# Side-chain swaps in a minibinder against acyl-CoA thioesterase I

This site posed a mixed chemical problem: a polar serine and histidine lay among exposed hydrophobic side chains, arginines and an aspartate. A binder had to cover the greasy parts while compensating any polar group it took away from water. The target was the multifunctional acyl-CoA thioesterase I/protease I/lysophospholipase L1 from Pseudomonadota.

Target sequence: MFFLAMLAASASAYSAPKTVLVVGDSLSAEYGITRGTGWVALLEQKLKREKIPARIVNASVSGETTIGGRTRLPALLEQHKPDIVVLELGANDGLRGLPVASAEGNLRAMVSMAQQKNAKVMLVGMRMPPNYGRAYTESFFNMFKKVSLDTKSPLVPFMLEGVADKPALFQQDRLHPLAAAHPIILNNIWPQFAPLVKK

Starting binder sequence: MSPAQRRFERNMRLVLRMLRDMRRRYRAGRFIPPSDFRAAGKVLVLLDEALLAAGKPDPRDSRRVRRANQDFEDLIAADFALRAAAAQ

The two are predicted to dock like this:
Amino acid sequence: MFFLAMLAASASAYSAPKTVLVVGDSLSAEYGITRGTGWVALLEQKLKREKIPARIVNASVSGETTIGGRTRLPALLEQHKPDIVVLELGANDGLRGLPVASAEGNLRAMVSMAQQKNAKVMLVGMRMPPNYGRAYTESFFNMFKKVSLDTKSPLVPFMLEGVADKPALFQQDRLHPLAAAHPIILNNIWPQFAPLVKK
Amino acid sequence: MSPAQRRFERNMRLVLRMLRDMRRRYRAGRFIPPSDFRAAGKVLVLLDEALLAAGKPDPRDSRRVRRANQDFEDLIAADFALRAAAAQ
């Protein structure tokens, strides 16, 4: 009885590296930067250096909105059966001025889908520039916190903390970070991410 | 063809025309009006809502909408870069 229980526990510990599914937009898809220099690639390199058993699936798509991510997520969950889902969406909703309530509903639906499949979800938050108006900017930023609290999902409050106020870290469009910004982005993400992958 | 598929095809044709017209304006060195981005963005949302409502949409339709959203983001980036250069 005890012998069989110990063998089962040992086998489970060795045979189960976590699968991490990243569903993001251009900020996670390496838009306009050299392949392998984005924060998702840097995360994978960090996990290897630190000998943390995990498999990263980057399903991020440039231009993706929360509705687009919601539409794709069921198939991605079925295909990859992830243990952890990272949602980095909303910036394109903001750029288009889409209703915050709609983006919030889509994020909640995605969190619910993943949690129903026994995945843990981490949200990656974003802030729109002040020229979008204070009410919209604050509502948009607070949306991520509301979803995080209500669904008990960890939140990176602002992906571009330490980047957004440095024009030299952006491409010519002043929207997309250069490769040099991505180590900072990874440092913003890692404190909330590490507990999920270390269990 | 179902009524939902006919509406999807009309909206797909509409947004592709909007994107083409915005691209032509950009290539002529002109700023794209914010109202053009808002209008095209609304049509893109309708297309994504149609895919969601289908449950298991045709993969070809999913790819068409994804490409249109990507083309939209490319135009936003191009217009912002043009405006930034003009402001110097």

The 88-residue minibinder met the target through its second and third helices. All structures and binding outcomes here were predicted by computer, not measured. Each mutant was made from, and compared with, the incumbent, meaning the best design up to that point.

## Glutamate 73 to glutamine, phenylalanine 80 to asparagine

Predicted binding for this mutant was weaker than for the starting design. On helix 3, Glu73 had hydrogen-bonded to the target's Ser26, His176 and Gly63 backbone, whereas glutamine kept only the bond to His176. Asn80 still lay against target Asp173 and Leu175, but offered less hydrophobic surface. Either swap could have caused the drop.

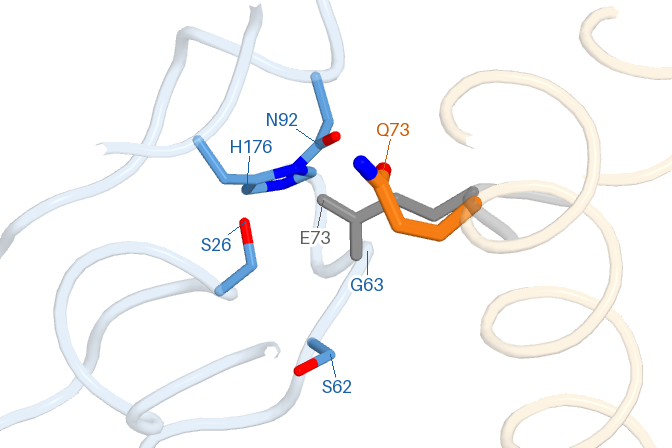
Glutamate 73 to glutamine near target Ser26, Gly63 and His176, with the old side chain gray, the new one orange and target residues blue. Throughout, dashed lines are the polar contacts of just the one model drawn; the discussion ignores those that don't recur across predictions.

## Glutamate 49 to glutamine

This helix 2 swap gave what was predicted to be a far poorer binder. Glu49 had only grazed target Ile67 and glutamine packed against it, so the contacts did not explain the loss. The negative charge may have mattered on this arginine-bearing surface.

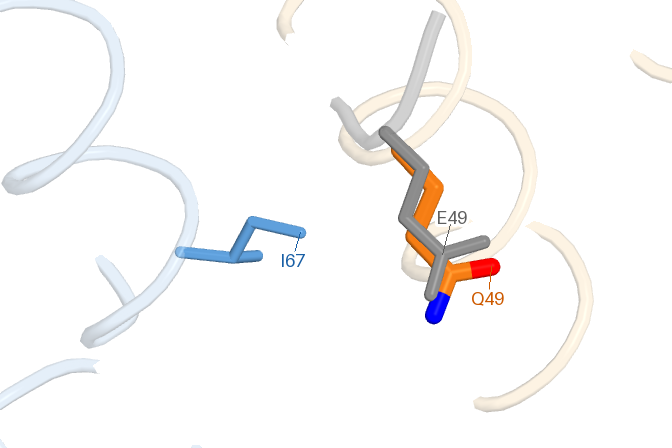
Glutamate 49 to glutamine beside target Ile67.

## Leucine 52 to aspartate, glutamate 73 to histidine

With both swaps present, the binder's modelled hold loosened sharply. Leu52 on helix 2 had rested against target Arg70, and Glu73 had supplied a cluster of hydrogen bonds. The mutant could not be placed reliably, so its new contacts were unknown, and neither swap could be singled out.

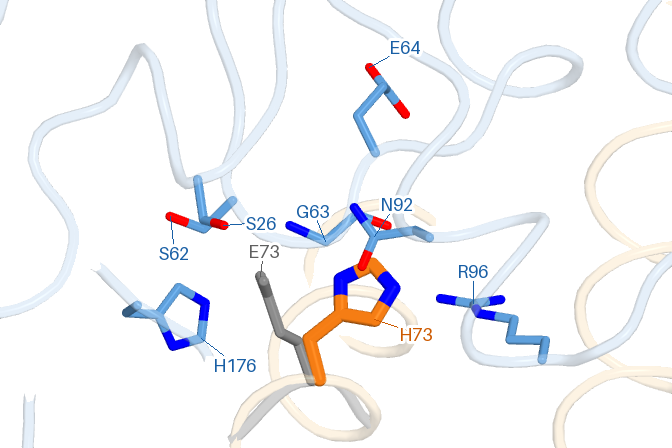
Glutamate 73 to histidine, laid onto the incumbent's pose, near target Ser26, Gly63 and His176.

## Proline 34 to arginine

Taken alone, this swap was predicted to bind the target far more tightly, and the mutant became the incumbent. Pro34 on helix 2 had made no lasting contact, and arginine only brushed target Asn131. So light a touch hardly explained the gain, and removing a proline may also have changed how the helix sat.

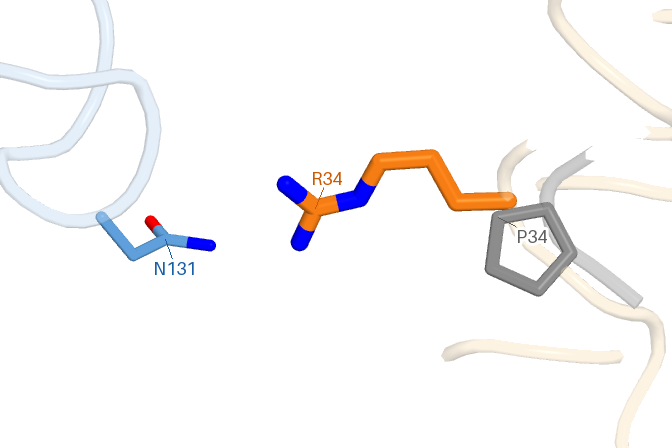
Proline 34 to arginine beside target Asn131.

## Arginine 38 to aspartate, leucine 52 to aspartate

With these swaps, the binder was expected to bind much less avidly. Arg38 had skimmed target Arg96 and Leu52 had leaned on target Arg70, but no trustworthy pose emerged for the mutant. Aspartate is short and a poor helix former, so two of them may have cost both packing and the stability of helix 2.

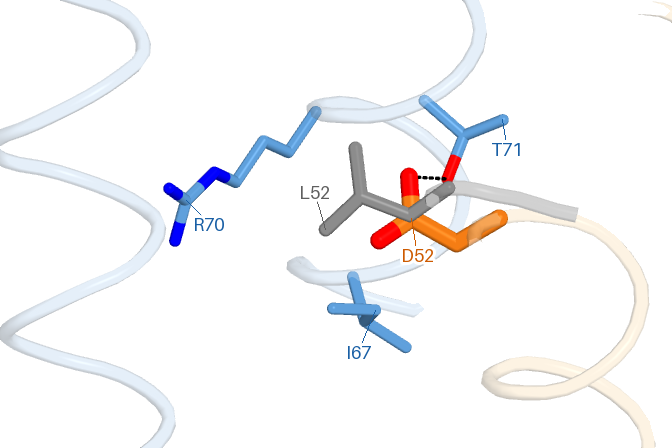
Leucine 52 to aspartate near target Ile67, Arg70 and Thr71.

## Phenylalanine 80 to valine

When this swap entered the incumbent, computed binding declined steeply. Phe80 had covered target Asp173 and Leu175, while valine reached only Asp173. Binder Ala77 and Ala81 also lost contact with target Tyr31 and Gln172, respectively, although binder Leu51 picked up target Thr71. Valine is hydrophobic too, which suggested that this position also needed size and reach.

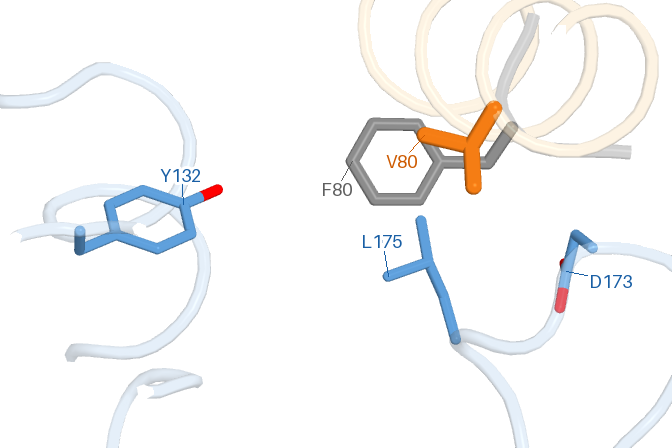
Phenylalanine 80 to valine near target Tyr132, Asp173 and Leu175.

## Glutamate 49 to tryptophan, glutamine 88 to glutamate

Predicted binding strength fell far below the incumbent's. In the incumbent, Glu49 lay against target Ile67, and the terminal Gln88 just reached target Arg174. The mutant had no dependable pose. Added bulk or lost charge at position 49 was a plausible cause, given the glutamine result, but the second swap could not be excluded.

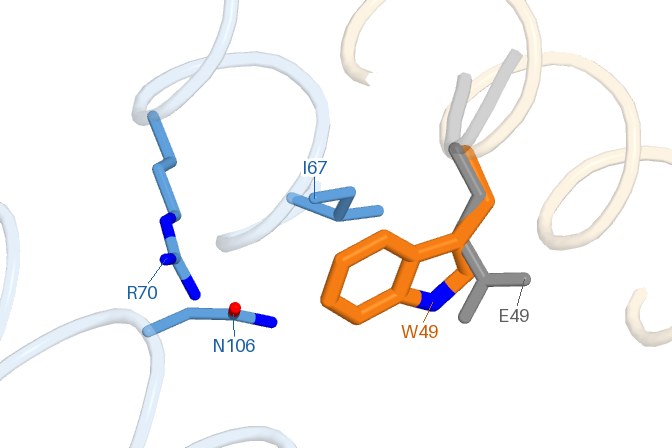
Glutamate 49 to tryptophan near target Ile67, Arg70 and Asn106.

## Leucine 52 to glutamate, glutamine 70 to glutamate

This pair was modelled as a much poorer binder than the incumbent. Leu52 had packed against target Arg70, while Gln70 had lightly touched target Tyr31 and Ser62. The mutant's placement was too uncertain to read contacts from. Simply adding acids opposite a surface with several arginines apparently did not help.

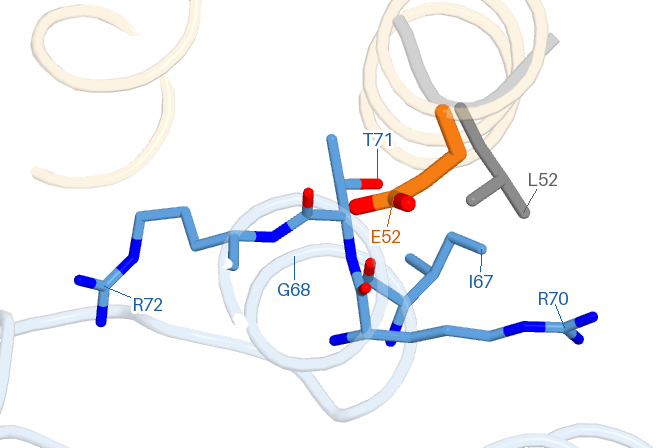
Leucine 52 to glutamate, laid onto the incumbent's pose, near target Ile67, Arg70 and Thr71.

## Valine 45 to leucine, phenylalanine 72 to methionine

With both in place, the predicted hold tightened, and this mutant became the incumbent. Position 45 shifted from target Leu98 to Ile67, while Met72 lay along target Arg96 as phenylalanine had.

Elsewhere, binder Leu52 and Ile76 gained packing against target Ile67 and Leu95, respectively, and binder Asn69 added a backbone hydrogen bond with target Arg96. Binder Asp48 lost its backbone bond with target Thr71, and binder Ala77 left target Tyr31. Flexible methionine may have let helix 3 settle differently, but neither swap was tested alone.

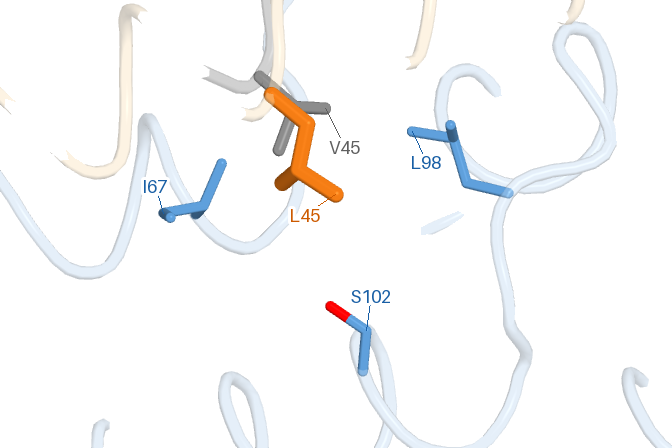
Valine 45 to leucine near target Ile67, Leu98 and Ser102.

## Arginine 38 to methionine, aspartate 74 to phenylalanine

Taken together, these swaps were predicted to leave binding about as tight as before, and they were not kept. Arg38 had grazed target Arg96 and Gly97, and methionine grazed only Arg96. Phe74 exchanged a hydrogen bond to target Tyr31 for a faint touch. Binder Glu73 also lost Tyr31, while binder Leu45 gained target Leu98. The Asp74 bond seemed dispensable, unless other changes offset its loss.

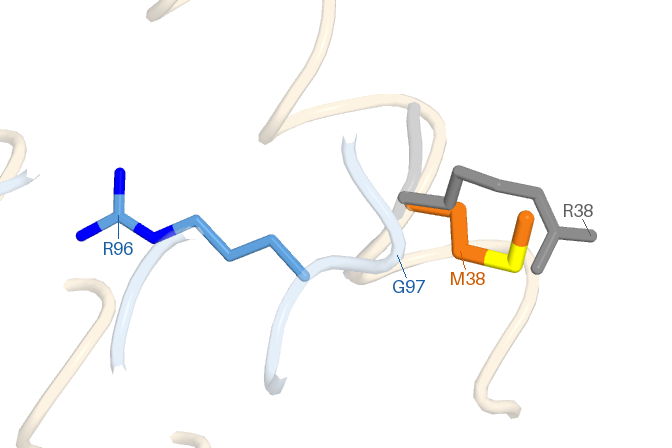
Arginine 38 to methionine beside target Arg96 and Gly97.

## Phenylalanine 37 to leucine, alanine 81 to threonine

With this pair, the binder was expected to bind much as before, and the incumbent stayed. Both residues at position 37 made only glancing contact with target Arg96. Ala81 had sat against target Asp173, while threonine hydrogen-bonded to that residue's backbone and packed against target Gln172. The new bond may merely have replaced one to water.

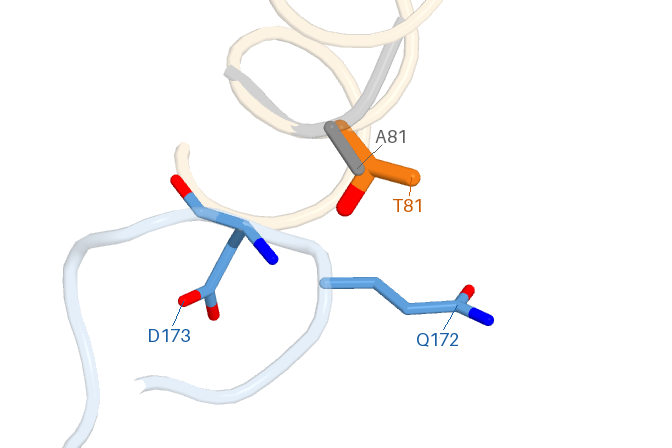
Alanine 81 to threonine beside target Gln172 and Asp173.

## Tyrosine 26 to phenylalanine, leucine 52 to glutamate

When these swaps were introduced, computed binding declined sharply. Position 26 on helix 1 made no persistent target contact in either form. Glu52 kept leucine's contacts with target Ile67, Arg70 and Thr71, and added a salt bridge to Arg70. That bridge probably failed to repay the cost of taking a carboxylate out of water, though an effect of Phe26 on the binder's fold remained possible.

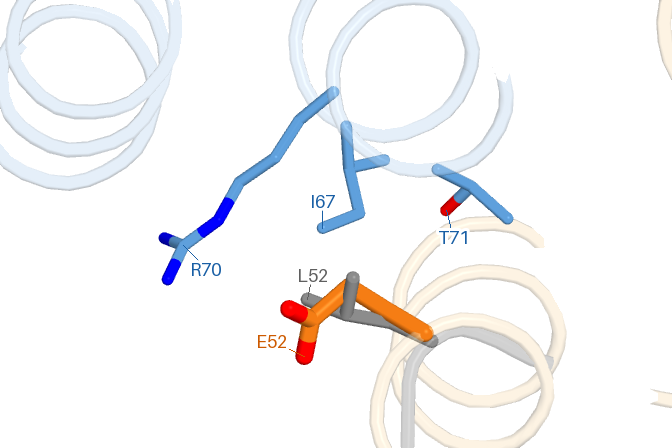
Leucine 52 to glutamate near target Ile67, Arg70 and Thr71.

## Leucine 51 to glutamine, methionine 72 to lysine

Modelled binding strength was far lower than for the incumbent. Leu51 had scarcely met target Thr71, whereas Met72 had packed along target Arg96. No reliable pose was found for the mutant. Repulsion between lysine and that arginine was a reasonable guess, but Gln51 may have contributed.

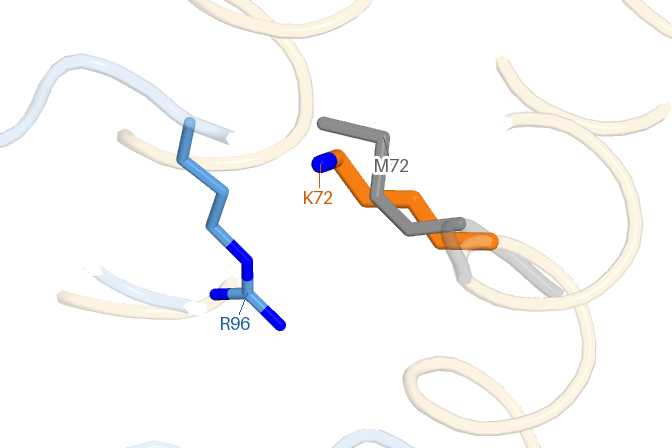
Methionine 72 to lysine beside target Arg96.

## Leucine 45 to valine, alanine 77 to serine

This mutant was predicted to be a better binder, and it became the incumbent. Restoring valine moved position 45 from target Ile67 back to Leu98. Binder Asp48 regained its backbone bond with target Thr71, and binder Leu52 lost target Ile67.

Ala77 had simply rested on target Asp173. Serine kept that contact, hydrogen-bonded to Asp173 and reached target Tyr31. A small hydroxyl donor suits a neighboring carboxylate, although the gain could not be assigned to either swap alone.

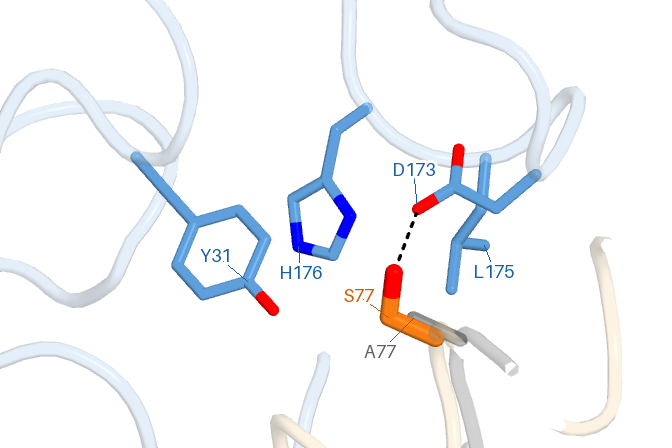
Alanine 77 to serine near target Tyr31, Asp173, Leu175 and His176.

## Aspartate 48 to asparagine, serine 77 to aspartate

With these swaps present, the predicted hold loosened. Asn48 preserved aspartate's contacts with target Ile67 and Thr71. Asp77 gave up serine's hydrogen bond and its contact with target Tyr31, and put a negative charge next to target Asp173. Binder Glu73 lost packing against target Tyr31 and His176, and binder Asn69 lost its backbone bond with target Arg96, though binder Phe80 gained target Pro129. Repulsion at position 77 seemed the likelier cause.

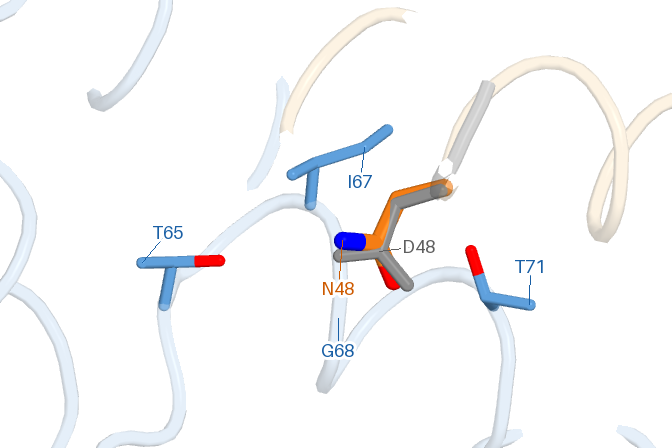
Aspartate 48 to asparagine near target Thr65, Ile67 and Thr71.

## What this target wanted from a binder

The best design carried proline 34 to arginine, phenylalanine 72 to methionine and alanine 77 to serine, and was predicted to bind far better than the start.

Final binder sequence: MSPAQRRFERNMRLVLRMLRDMRRRYRAGRFIPRSDFRAAGKVLVLLDEALLAAGKPDPRDSRRVRRANQDMEDLISADFALRAAAAQ

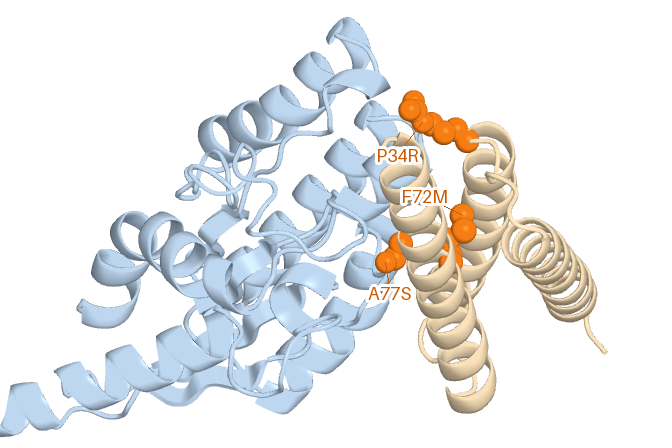
The final complex, with the target pale blue, the binder pale orange and side chains that differ from the start as orange spheres.

On the binder's helix 3, the predictions favored glutamate at 73 for hydrogen bonds to target Ser26, Gly63 and His176, and a large hydrophobic residue at 80 to reach target Leu175. With evidence only from paired swaps, they also favored an uncharged, flexible chain at 72 along target Arg96 and a small hydrogen-bond donor at 77 beside target Asp173.

On helix 2, they favored glutamate at 49, leucine at 52 against target Arg70 and Thr71, and arginine at 34. In the final model, that arginine hydrogen-bonded to the backbone of target Asn131 and packed against target Tyr132. Binder positions 37, 38, 74 and 81 tolerated some paired changes.

The predictions argued against shrinking binder Phe80 or replacing binder Glu49. Less directly, they disfavored replacing Glu73, putting an acid at 52 even when it formed a salt bridge, and placing like charges opposite target Arg96 or Asp173.